Biochemist: The target is a cytoplasmic protein from an unclassified Bacillota bacterium, possibly just one domain of it, and the binder is a 65-residue minibinder.

Target: MRVAVSVFDLHIPGVTSLKGKRKVIKSLIHRLRNRFNLSVSEIGYQDLWQRAELGMAVVCYNGAGTDSILEQIFTFIEAENGIEIIATRSEHY

Starting binder: MTLAERYARLSPAGQRAVRFLWRLLPGKSRETRERYFRVFMNNYLGEEETEKMMKEFLEALEESQ

Predicted starting complex, target first:
């Protein structure tokens, strides 16, 4: 069994308020939970209009499985209109 | 050093990451390909090595299209 944790640093350039950013991020988190078996939360930049930090964790049988899930998550997020991935950090356990 | 030589020196996880990006990045703008290569490969390489590999990778990708 392997666990991967990942942090995604996101930019949302089309947002003009904290309320607008929170709606975008809440929708993204909901869709991530529907598509993937993962734990996910906003963990940073809660007070910034165009920035969000998402922390997530995934479990799989092996390291190749956790890598595959992280690749699918990356693809899912990069395909979202109006969201840009600035950075990621991932650790495997 | 060539792309093939750089690839061969990667861990198995780094090699998988390169293959993932080879599938993901075609059809995207040059700016998007550079940004996502950096964002993803910095988890497997140091920043300097990522920049060197990115140059070779994107040239090879364009030639393969």
């Amino acid at each position: 069994m392997r666990v991967a944790v990942s942090v995604f640093d996101l930019h949302i350039p089309g947002v003009t308020s904290l309320k607008g950013k929170r709606k975008v991020i809440k929708s993204l988190i909901h869709r991530l939970r529907n598509r993937f078996n993962l734990s996910v939360s906003e963990i940073g930049y809660q007070d910034l209009w165009q920035r969000a930090e998402l922390g997530m964790a995934v479990v799989c049988y092996n390291g190749a499985g956790t890598d595959s899930i992280l690749e699918q998550i990356f693809t899912f997020i990069e395909a979202e209109n109006g969201i840009e991935i600035i950075a990621t950090r991932s650790e495997h356990y | 050093m060539t792309l093939a030589e750089r690839y061969a020196r990667l861990s198995p996880a780094g090699q998988r990451a390169v293959r993932f990006l080879w599938r993901l990045l075609p059809g995207k703008s040059r700016e998007t390909r550079e940004r996502y290569f950096r964002v993803f490969m910095n988890n497997y390489l140091g920043e300097e090595e990522t920049e060197k590999m990115m140059k070779e990778f994107l040239e090879a990708l364009e030639e393969s299209q």

Where is the site?

Structural biologist: It spans a target helix, around D67 to E78, and a strand, around E84 to H92. Structures and outcomes here are all computed rather than measured, with each effect judged by comparing predicted interfaces. Every design is compared with the template, the best one so far.

Biochemist: Take Y36E, in the binder's third helix. The tyrosine rests against target F74 and E78.

Structural biologist: That design ranks worse, and its position on the target becomes uncertain. Glutamate probably covers F74 poorly and repels E78.

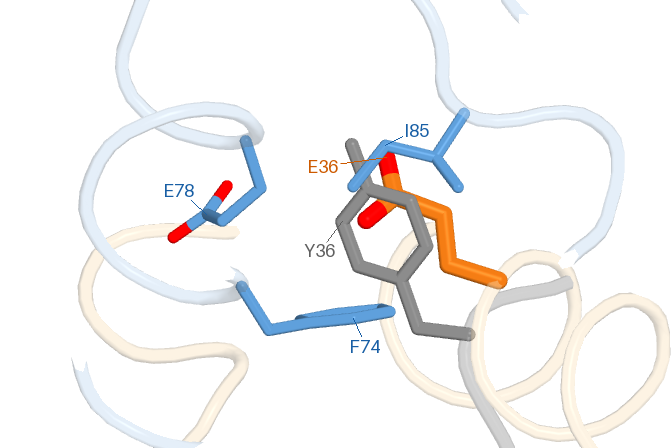
Y36E overlaid on the template's pose near F74, E78 and I85, with the old side chain gray, the new one orange and target residues blue. Throughout, dashed lines are the polar contacts of just the one model drawn; some don't hold up in repeat predictions, and the text doesn't count them.

Biochemist: And F20W, in the second helix, where phenylalanine contacts target E71 and F74?

Structural biologist: It ranks lower, with no reliable placement. The larger ring may not fit against the target helix.

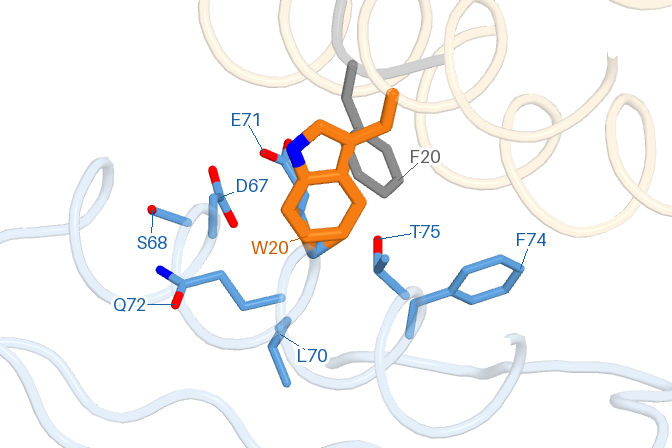
F20W near target L70, E71, F74 and T75.

Biochemist: What about F20E with N43D? Besides that phenylalanine, this replaces an asparagine that hydrogen-bonds to target T88 and the S90 backbone.

Structural biologist: The pair ranks worse and has no dependable binding mode. Added negative charge may suit this acidic site badly, but I can't separate the substitutions.

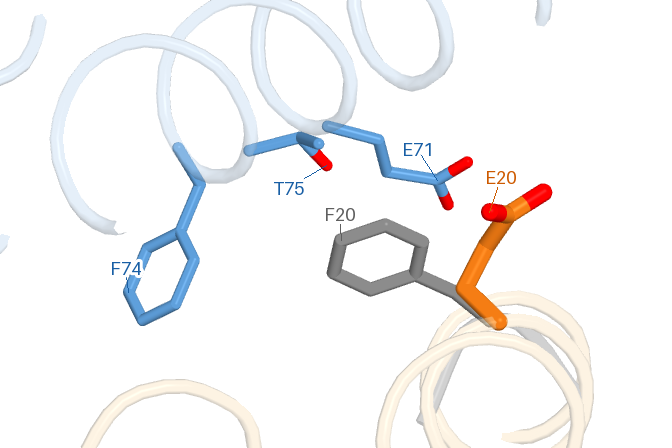
F20E overlaid on the template's pose beside target E71, F74 and T75.

Biochemist: How does V39T fare? The valine touches target F74, A87 and T88, with a backbone hydrogen bond to T88.

Structural biologist: It ranks better and becomes the template. Threonine keeps the A87 contact and hydrogen-bonds to both the backbone and side chain of T88. Binder R35 gains contact with I86 and Y36 bonds to E78, though N43 loses its T88 bond. A hydroxyl on a valine-sized residue seems to suit the polar strand edge.

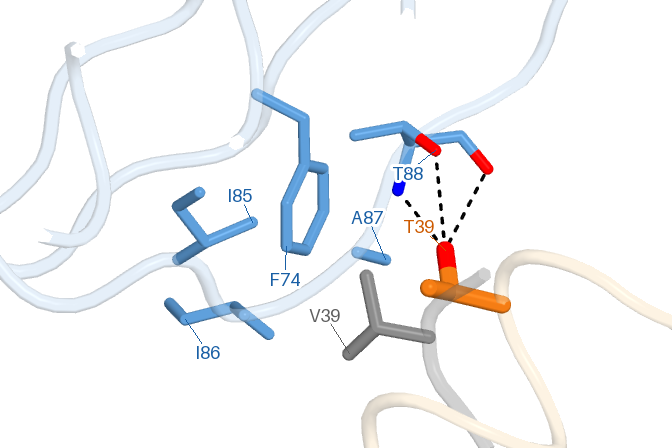
V39T beside target F74, A87 and T88.

Biochemist: Binder R35 lies against target I86 and hydrogen-bonds to the I85 backbone. What does R35N do?

Structural biologist: The design ranks far lower, and the prediction cannot place it firmly. Asparagine is probably too short to reach the strand.

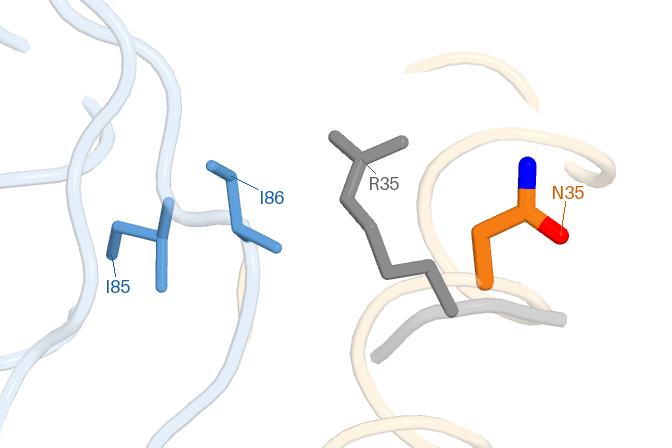
R35N overlaid on the template's pose near target I85 and I86.

Biochemist: And K28A? That loop lysine forms a salt bridge with target E78.

Structural biologist: It ranks far worse, without a trustworthy pose. Alanine cannot pair with E78, which suggests the bridge helps anchor the binder.

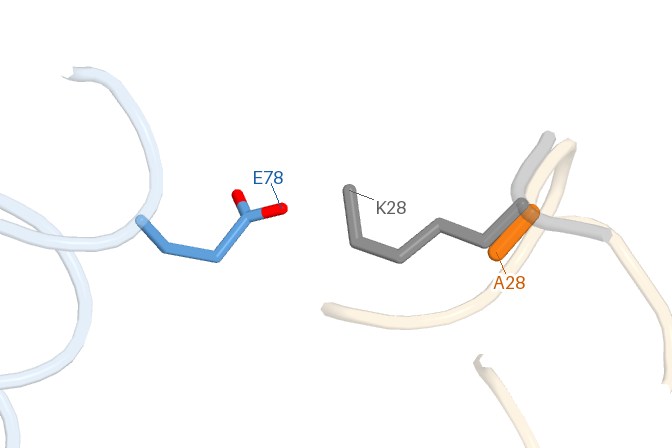
K28A overlaid on the template's pose near target E78.

Biochemist: Consider S11D with F40W. The loop serine has no steady target contact, while F40 touches target F74.

Structural biologist: This design ranks far higher, so both substitutions enter the template. W40 spreads across L70, E71, F74 and T88. Binder Y44 now meets and hydrogen-bonds to D67, and N43 settles against S90, while T39 loses its bond to the T88 side chain. Tryptophan plausibly fills the space between helix and strand. D11 makes no lasting contact, but neither substitution appears alone, so the credit stays shared.

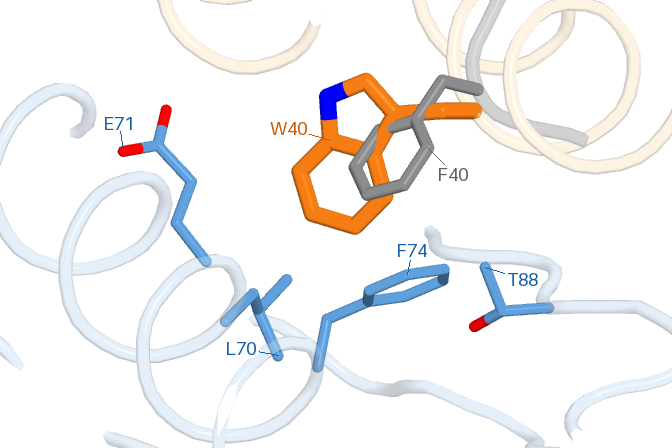
F40W among target L70, E71, F74 and T88.

Biochemist: What about A4K, in the first helix? The alanine has no persistent contact with the target.

Structural biologist: It ranks better and is carried forward. The lysine has none either, so the contacts don't explain the gain.

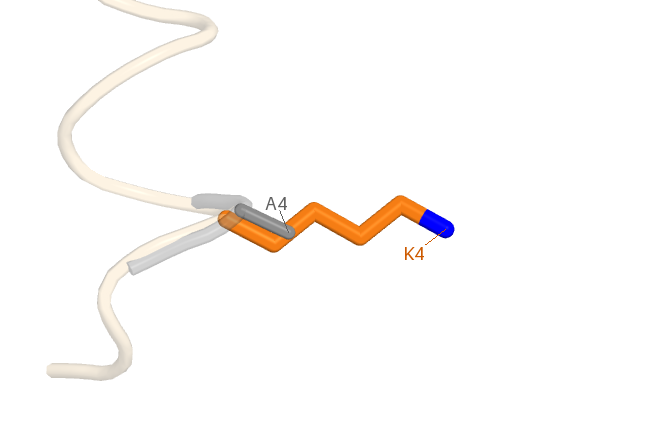
A4K, with no target residue close enough to draw.

Biochemist: Back at binder F20, still against target E71 and F74, how does F20M do?

Structural biologist: Far worse is how it ranks, with the binder's placement in doubt. Since tryptophan also ranks lower, the position seems to need phenylalanine's particular size and shape, beyond mere hydrophobicity.

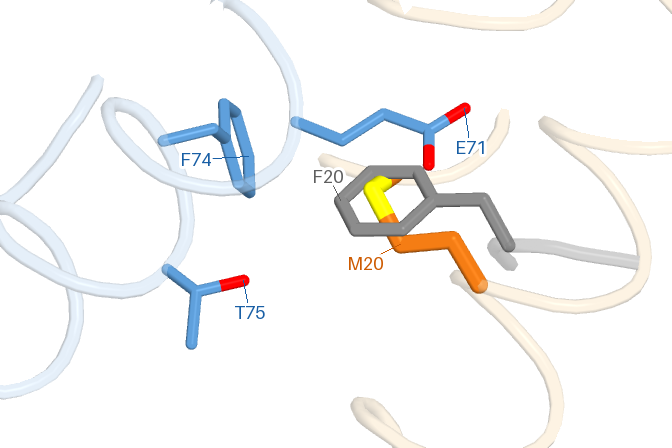
F20M beside target E71, F74 and T75.

Biochemist: And Y36R? The tyrosine now contacts target F74, E78 and I85.

Structural biologist: That ranks far lower, and no convincing pose emerges. With either charge faring badly, the aromatic ring against F74 and I85 is probably what counts.

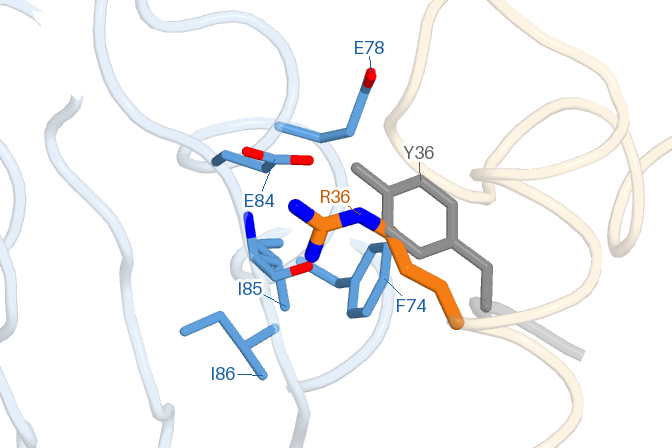
Y36R overlaid on the template's pose near target F74, E78 and I85.

Biochemist: Binder N43 sits against target R89 and S90, bonding to the S90 backbone. What happens with N43E?

Structural biologist: The design ranks far worse. Glutamate keeps the backbone bond but loses the close fit. Y36 gains a bond to E78, yet W40 leaves T88 and Y44 leaves D67. An acid may unsettle this end of the interface, consistent with the earlier design containing N43D.

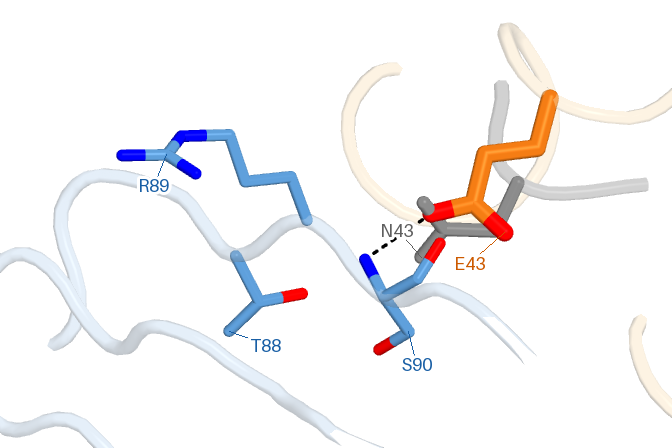
N43E beside target T88, R89 and S90.

Biochemist: What of Y44R? The tyrosine leans on target D67 and hydrogen-bonds to it.

Structural biologist: It ranks far lower. Arginine finds no stable partner, and binder R23 loses a salt bridge with E71. Opposite charge apparently cannot replace a well-placed ring and hydroxyl.

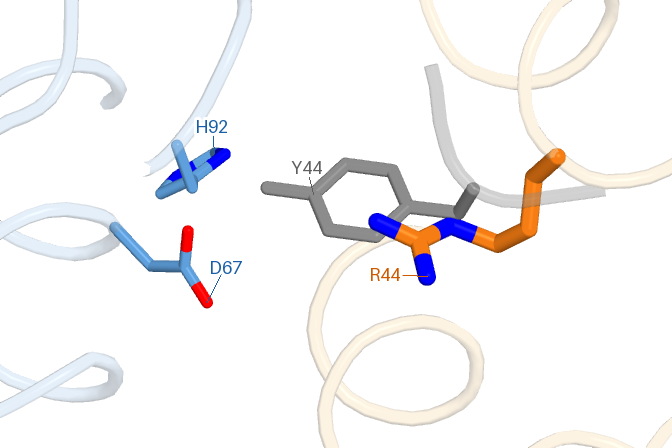
Y44R near target D67 and H92.

Biochemist: And T39N, where threonine touches target A87 and bonds to the T88 backbone?

Structural biologist: This one ranks far worse. Asparagine still touches A87 but bonds to the I86 backbone instead. W40 loses T88, while Y36 gains a bond to E78. The branched shape shared by valine and threonine may seat the helix better.

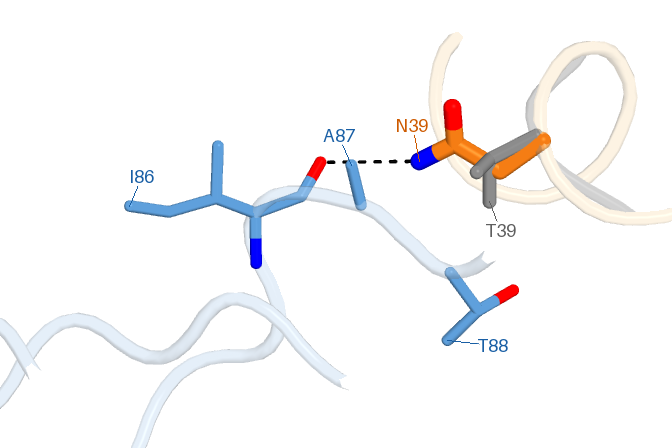
T39N beside target I86, A87 and T88.

Biochemist: How about R16E? The arginine lies along target S68 and E71, hydrogen-bonding to the former and forming a salt bridge with the latter.

Structural biologist: Reversing the charge ranks far lower. Glutamate still touches E71, now like charge against like, and binder N43 loses contact with R89. Repulsion replacing attraction is the likely cause.

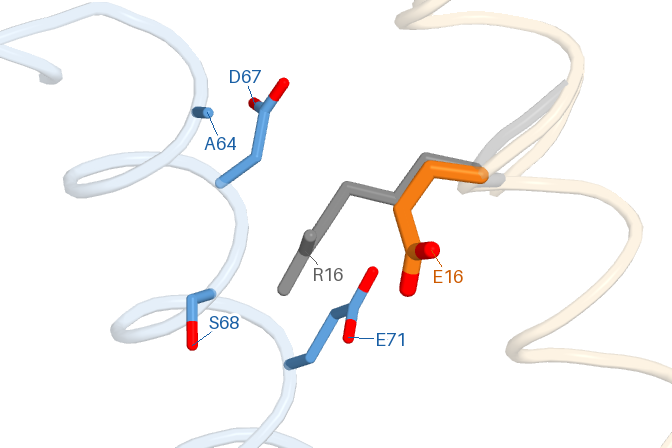
R16E near target D67, S68 and E71.

Biochemist: Binder R35 now has a salt bridge with target E84, along with its I85 backbone bond and I86 contact. What does R35K give?

Structural biologist: A design that ranks far worse and has no settled pose. As with asparagine, the likely loss is arginine's long reach and broad hydrogen-bonding group, which charge alone doesn't replace.

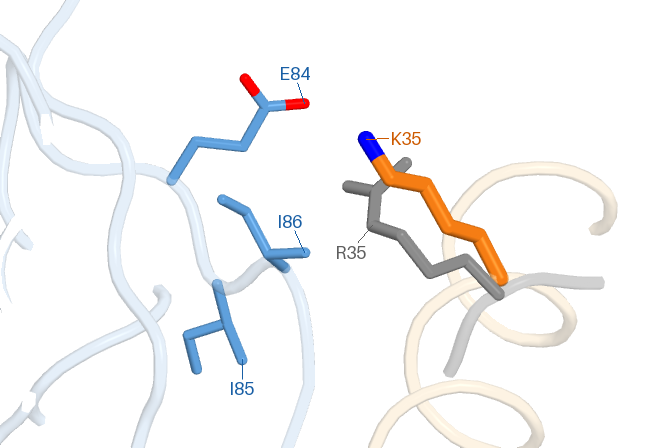
R35K overlaid on the template's pose near target E84, I85 and I86.

Biochemist: And R23Y, replacing an arginine that forms a salt bridge with target E71?

Structural biologist: It ranks far lower. Tyrosine makes no steady contact, and binder Y44 no longer rests against D67. E71 seems to favor a positive partner here too.

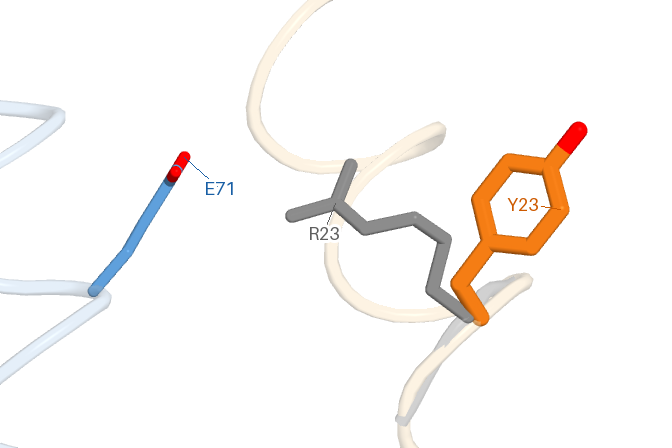
R23Y near target E71.

Biochemist: What about F20P, at the phenylalanine touching target E71 and F74?

Structural biologist: The design ranks far worse, with no credible docking. Like the other replacements, it gives up phenylalanine's fit, and proline probably disrupts the helix as well.

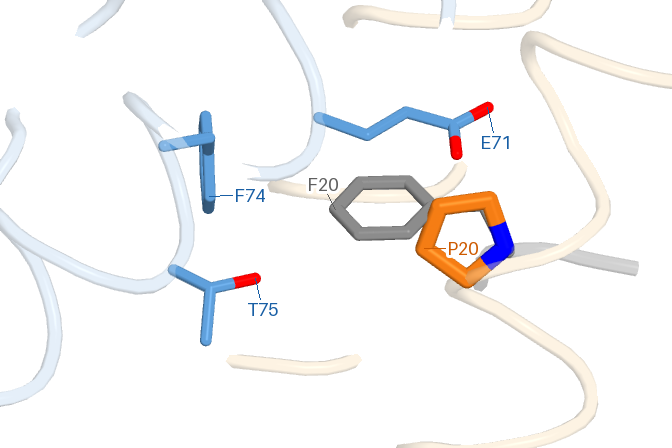
F20P overlaid on the template's pose near target E71, F74 and T75.

Biochemist: Which design is best overall?

Structural biologist: The one carrying A4K, S11D, V39T and F40W. It ranks far higher than the start, and its interface is confidently predicted.

Final binder: MTLKERYARLDPAGQRAVRFLWRLLPGKSRETRERYFRTWMNNYLGEEETEKMMKEFLEALEESQ

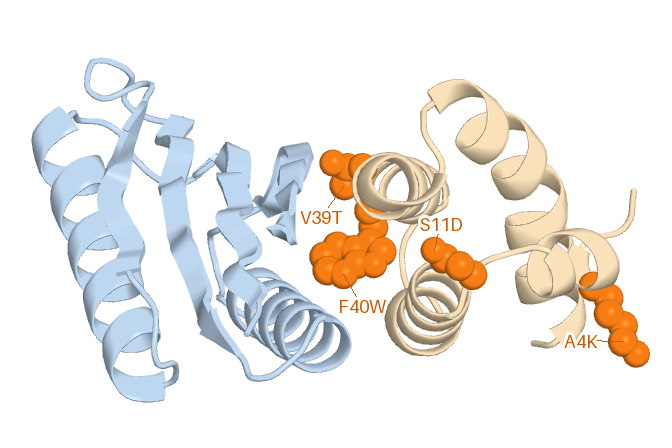
The final complex, with the target pale blue, the binder pale orange and side chains that differ from the start as orange spheres.

Biochemist: So what does this target want from a binder?

Structural biologist: The predictions favor a hydrophobic center around target F74, made of binder F20, L24, Y36 and W40, though W40 arrives only alongside D11. Around it they favor positive partners for the target's glutamates: R16 and R23 for E71, K28 for E78, and specifically arginine at 35 for E84 and the adjoining backbone. Compact, neutral, polar T39 and N43 suit the strand edge, and Y44 suits D67.

They disfavor trading interface aromatics for charged residues, reshaping F20, putting acids at 16 or 43, placing asparagine at 39, and removing salt bridges. Even a conservative substitution can rank much lower when it alters a side chain's reach or shape.